Biochemist: What is the target, and where does the binder sit on it?

Structural biologist: It is 6-carboxy-5,6,7,8-tetrahydropterin synthase from a Phycisphaerae bacterium. The site covers a short strand and nearby helices and loops. All structures and outcomes here are computed rather than measured.

Biochemist: The target sequence, possibly a single domain, is: MYRVNKQFDFQAAHVLSKHPGLCRFPHGHNYKVEITLTAQELDENNMVCDFQALKIILSECLDQLDHSILLNSSDLAGRKSQENNPRCHLFENKDPTSEVLAETIFHFLQDRLGKRIVHSSSGIEYKINPSAKLEKVRLWETPTAWAEYQP

The starting binder is a nanobody, numbered sequentially rather than by an antibody scheme: DVQLVESGGGLVNPGGSLRLSCAASGRSLSRDIMGWFRQAPGKEREFVVAILSSGRTDDAVSLEGRFTISRDNAKNTVYLQINSLRPEDTAVYYCASMRQSGFYNVYNPAKYKYWGQGTLVTVSS

How do they meet?

Structural biologist: The binder's CDR3 pairs backbone to backbone with target Leu90 and sets its Phe103 against a largely hydrophobic patch. CDR2 faces a more polar area around target Arg79, Glu92 and Asn93.

Biochemist: The first step is Y104I, in CDR3. What happens?

Structural biologist: Predicted affinity rises, and this becomes the parent, the design that further edits build on. Isoleucine keeps tyrosine's backbone hydrogen bond and packing with target Leu90 but no longer touches Glu92. Elsewhere, binder Phe47 and Ala60 engage target Asn84 and Glu83, and binder Asp59 gains a salt bridge to Arg79, while binder Gln100 and Phe103 lose contacts. The smaller side chain may let the nanobody settle differently.

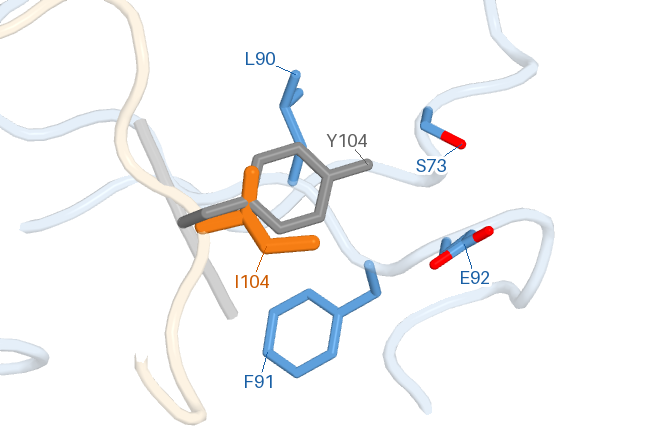
Y104I near target Leu90 and Glu92, with the old side chain gray, the new one orange and target residues blue. Here and below, any dashes link polar atoms that lie close in one sampled model; the discussion ignores those that don't recur across predictions.

Biochemist: What about R56D, in CDR2?

Structural biologist: It is predicted to destabilize the complex greatly, so the parent stays. Arg56 hydrogen-bonds to target Ser73 and Asn93 and lies against Glu92. The variant cannot be placed reliably, so its contacts are unknown. Another acid near Glu92 may be costly in this loop, which already carries Asp58 and Asp59.

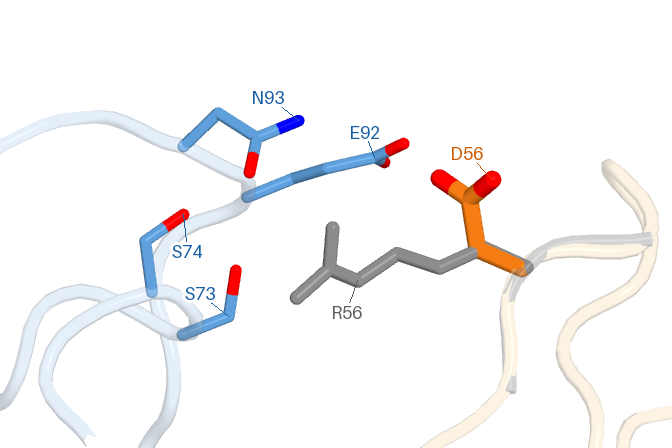
R56D laid onto the parent's pose, near target Ser73, Glu92 and Asn93.

Biochemist: And R56H/N108I?

Structural biologist: Predicted affinity falls sharply, and no dependable binding arrangement emerges. Histidine lacks arginine's reach, while isoleucine has no side-chain group to replace the hydrogen bond from Asn108, in CDR3, to the backbone of target Pro86. Either edit could be responsible.

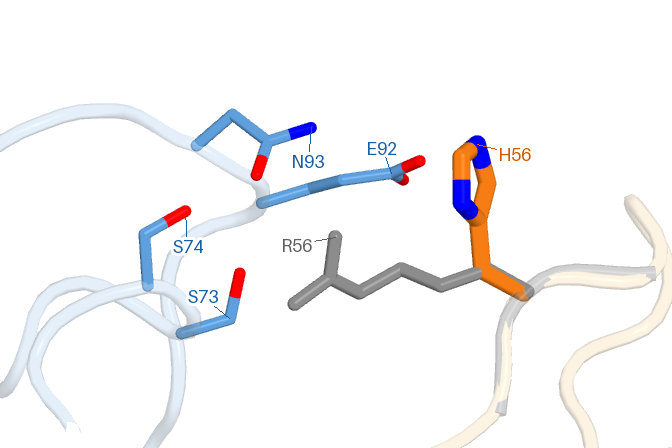
R56H overlaid on the parent's pose, beside target Ser73, Glu92 and Asn93.

Biochemist: How does K111Y, in CDR3, fare?

Structural biologist: It brings a large fall in predicted affinity. Lys111 only grazes target Gln64, and the variant's placement is uncertain, so the contacts don't explain the loss.

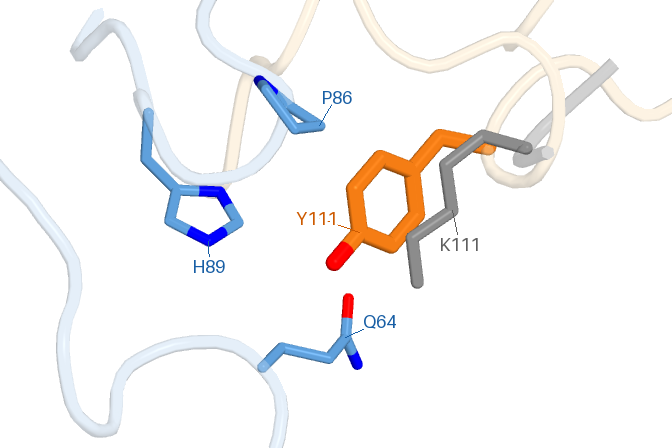
K111Y with target Gln64, Pro86 and His89.

Biochemist: What does F103Y do?

Structural biologist: The edit is predicted to destabilize the complex severely. Phe103 nestles among target Cys61, Leu65, Thr104 and Phe108. There is no trustworthy pose for tyrosine, but burying its hydroxyl in this mostly nonpolar patch could cause crowding or cost it hydrogen bonds to water.

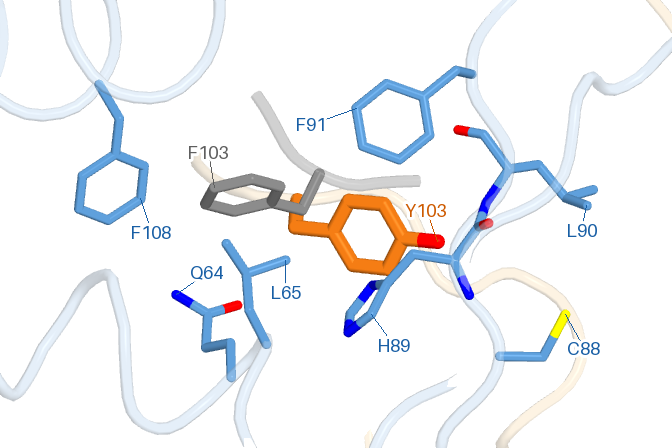
F103Y laid onto the parent's pose, among target Leu65, His89, Phe91 and Phe108.

Biochemist: And N105M/N108V, both in CDR3?

Structural biologist: Predicted affinity falls steeply. Both asparagines hydrogen-bond to the backbone of target Pro86, and Asn105 also rests against target His89. The variant's geometry is unresolved, but neither new side chain can make such bonds. That is a plausible cause, though the edits' effects can't be separated.

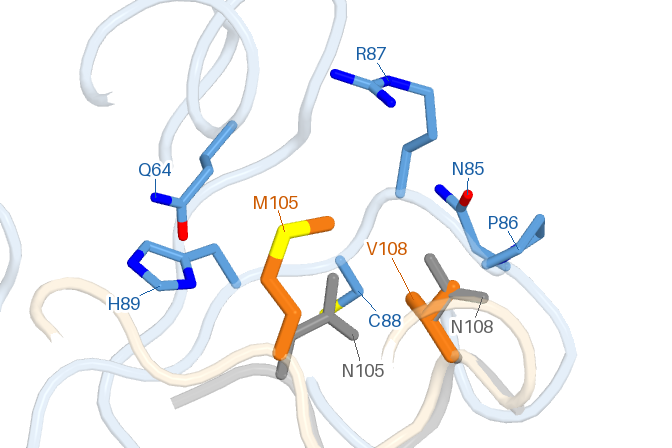
N105M/N108V around target Pro86, Cys88 and His89.

Biochemist: What comes of D58E, in CDR2?

Structural biologist: Predicted affinity falls. Asp58 touches target Arg79 and Leu90, whereas glutamate forms a salt bridge with Arg79 and leaves Leu90. The added ion pair apparently doesn't repay the lost packing or the cost of ordering a longer side chain.

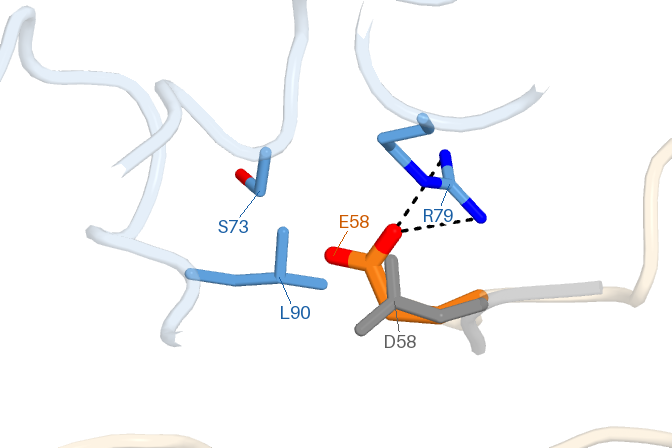
D58E beside target Arg79 and Leu90.

Biochemist: How about D58W/Y107T?

Structural biologist: The pair is predicted to destabilize the complex strongly. Tryptophan still meets target Arg79 and Leu90. In CDR3, however, Tyr107 spans target Glu83, Asn84, Cys88 and Leu90, while threonine merely brushes Glu83 and Asn85. The binder also loses the Phe47 hydrogen bond and the Asp59 salt bridge. Removing the tyrosine ring may matter, but so may tryptophan's bulk.

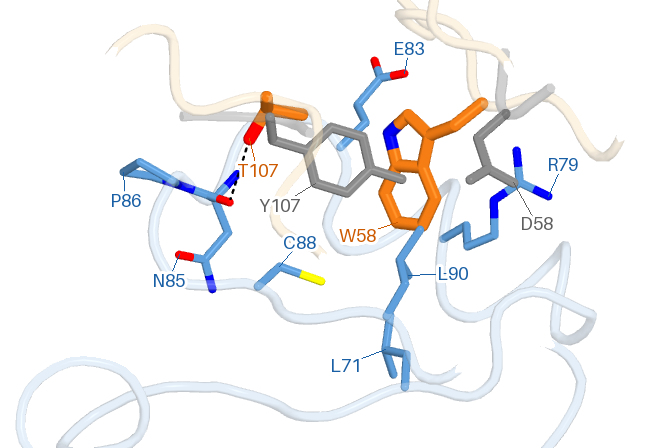
D58W/Y107T with target Arg79, Glu83, Cys88 and Leu90.

Biochemist: What happens with I104L/N108M?

Structural biologist: Predicted affinity falls far below the parent's, and the binder has no well-defined position. Leucine's different branching might disturb the pairing with target Leu90, and methionine gives up the amide suited to the Pro86 backbone. This step isolates neither effect.

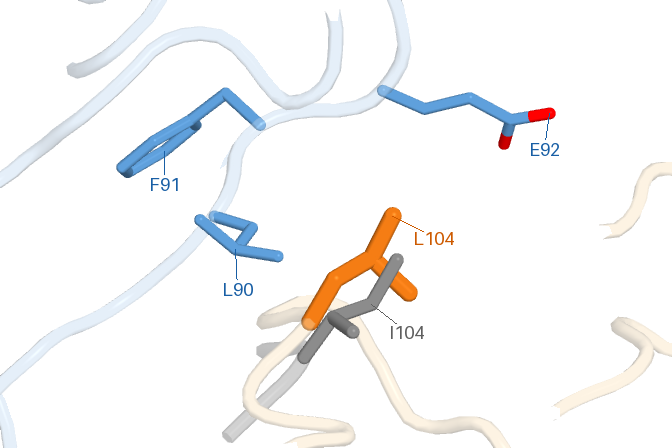
I104L next to target Leu90, Phe91 and Glu92.

Biochemist: And Y107L?

Structural biologist: A large destabilization of the complex is predicted. The new contacts can't be read with confidence, but leucine probably cannot cover the surface that tyrosine does, from target Glu83 to Leu90. Hydrophobicity alone seems insufficient here.

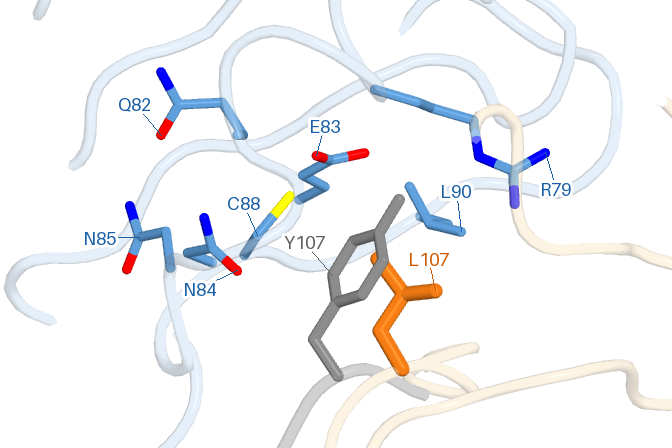
Y107L among target Glu83, Asn84, Cys88 and Leu90.

Biochemist: What does D58N give?

Structural biologist: It is predicted to stabilize the complex, and joins Y104I in the parent. Asparagine stays against target Leu90 and drops the contact with Arg79. No new contact explains the gain, though a neutral amide may be easier than a carboxylate to shield from water beside a leucine.

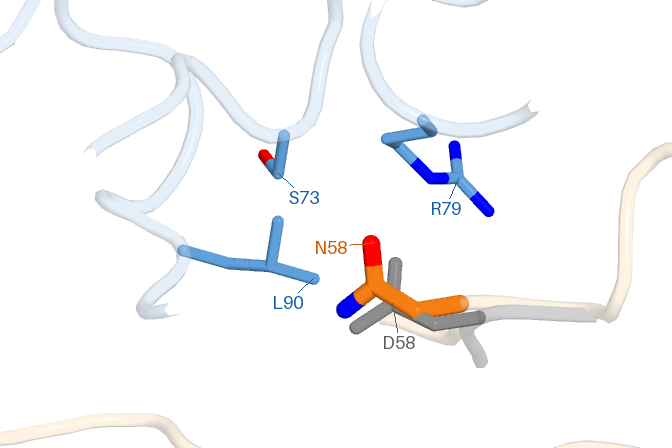
D58N beside target Arg79 and Leu90.

Biochemist: How does R56Y/I104N compare?

Structural biologist: Predicted affinity falls heavily, leaving no reliable model of the complex. In this parent, Arg56 forms a salt bridge with target Glu92, which tyrosine cannot replace. Asparagine at 104 would also put a polar group against target Leu90. Either or both may hurt.

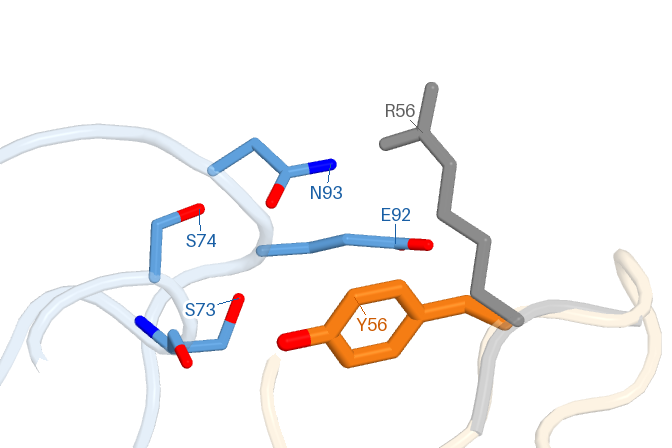
R56Y overlaid on the parent's pose, near target Ser73, Glu92 and Asn93.

Biochemist: And D59R/G102S, in CDR2 and CDR3?

Structural biologist: Predicted affinity is essentially unchanged, so neither edit is kept. Arg59 retains the backbone hydrogen bond to target Arg79 but loses the salt bridge. Where Gly102 scarcely reaches target Thr104, serine lies against target Phe108 and hydrogen-bonds to its backbone. Binder Phe103 also picks up target Ile105. The gains and the loss may cancel.

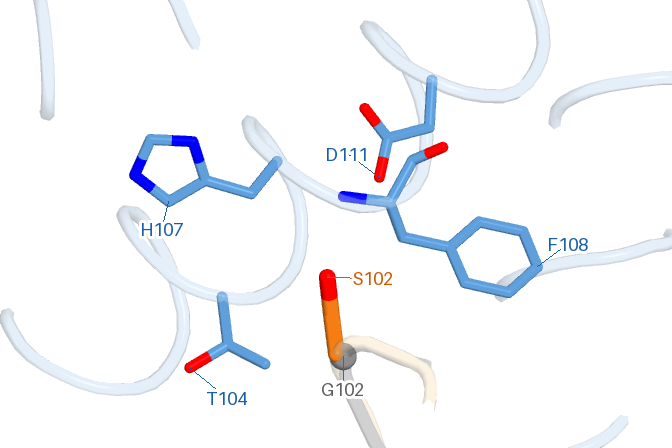
G102S near target Thr104 and Phe108.

Biochemist: What about K111I?

Structural biologist: It is predicted to destabilize the complex greatly. Lysine's faint contact with target Gln64 gives way to no consistent contact, while binder Phe103 gains target Phe91. That doesn't account for the result. Since tyrosine also fares badly here, lysine may contribute through its charge or by supporting the loop's shape.

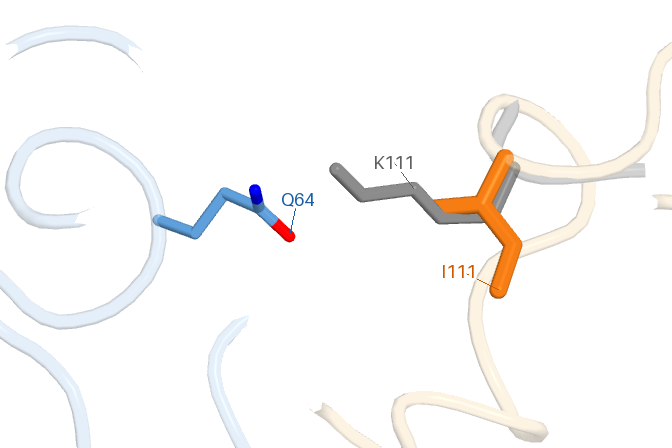
K111I with target Gln64.

Biochemist: What happens with R56D/N58L?

Structural biologist: Predicted affinity rises, and both edits are kept. Asp56 hydrogen-bonds to target Asn93, although it replaces the salt bridge to Glu92 with a close approach of like charges. Leu58 leans on target Arg79, where asparagine touches Leu90, and binder Phe103 adds target Phe91 and Ile105. R56D alone is very harmful with Asp58 present, so a neutral residue at 58 may make an acid at 56 tolerable. Neither edit can be credited separately.

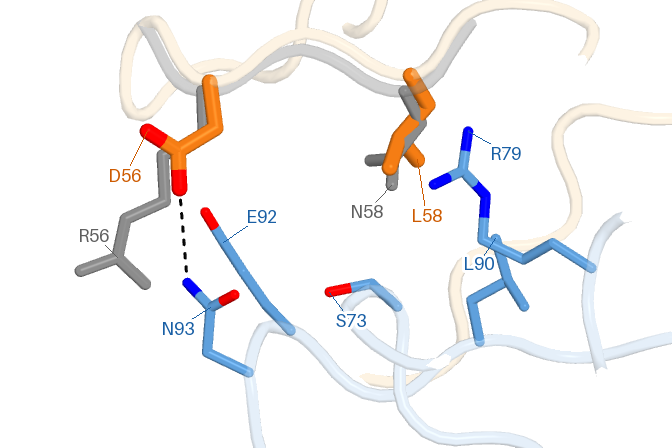
R56D/N58L among target Arg79, Leu90, Glu92 and Asn93.

Biochemist: Which design is best overall?

Structural biologist: That one, carrying R56D/D58L/Y104I relative to the start. Its predicted affinity is far higher than the starting design's, and its interface is modelled with confidence. Its sequence is: DVQLVESGGGLVNPGGSLRLSCAASGRSLSRDIMGWFRQAPGKEREFVVAILSSGDTLDAVSLEGRFTISRDNAKNTVYLQINSLRPEDTAVYYCASMRQSGFINVYNPAKYKYWGQGTLVTVSS

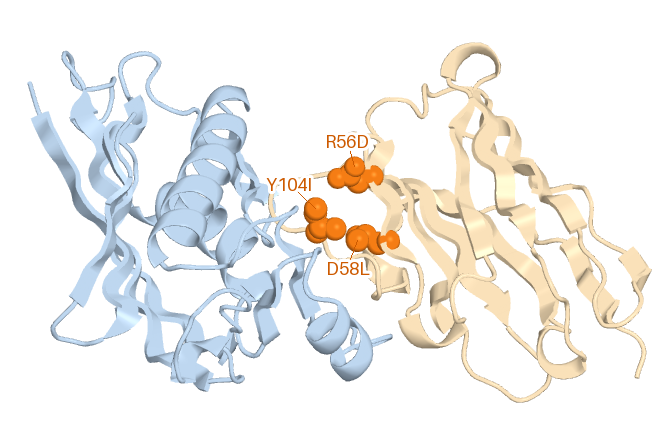
The whole final complex, with the target pale blue, the binder pale orange and side chains that differ from the start as orange spheres.

Biochemist: So what does this target want from a binder?

Structural biologist: In CDR3, the predictions favor phenylalanine at 103 for the hydrophobic patch, isoleucine at 104 against target Leu90, and a broad tyrosine ring at 107 over target Glu83, Asn84 and Cys88. They also favor keeping Asn105 and Asn108 for the target's Pro86 backbone, although these are only ever changed in paired edits.

In CDR2, they favor a modest, neutral side chain at 58: asparagine alongside Arg56, or leucine alongside Asp56. Binder Leu52 and Ser54 meet target Glu92, binder Asp59 pairs with target Arg79, and the nearby framework holds target Glu83 and Asn84.

They argue against a hydroxyl on the ring at 103, a smaller aliphatic residue at 107, and an acid at 58, especially with another at 56. They also disfavor swapping Lys111 for tyrosine or isoleucine, however little it appears to touch the target.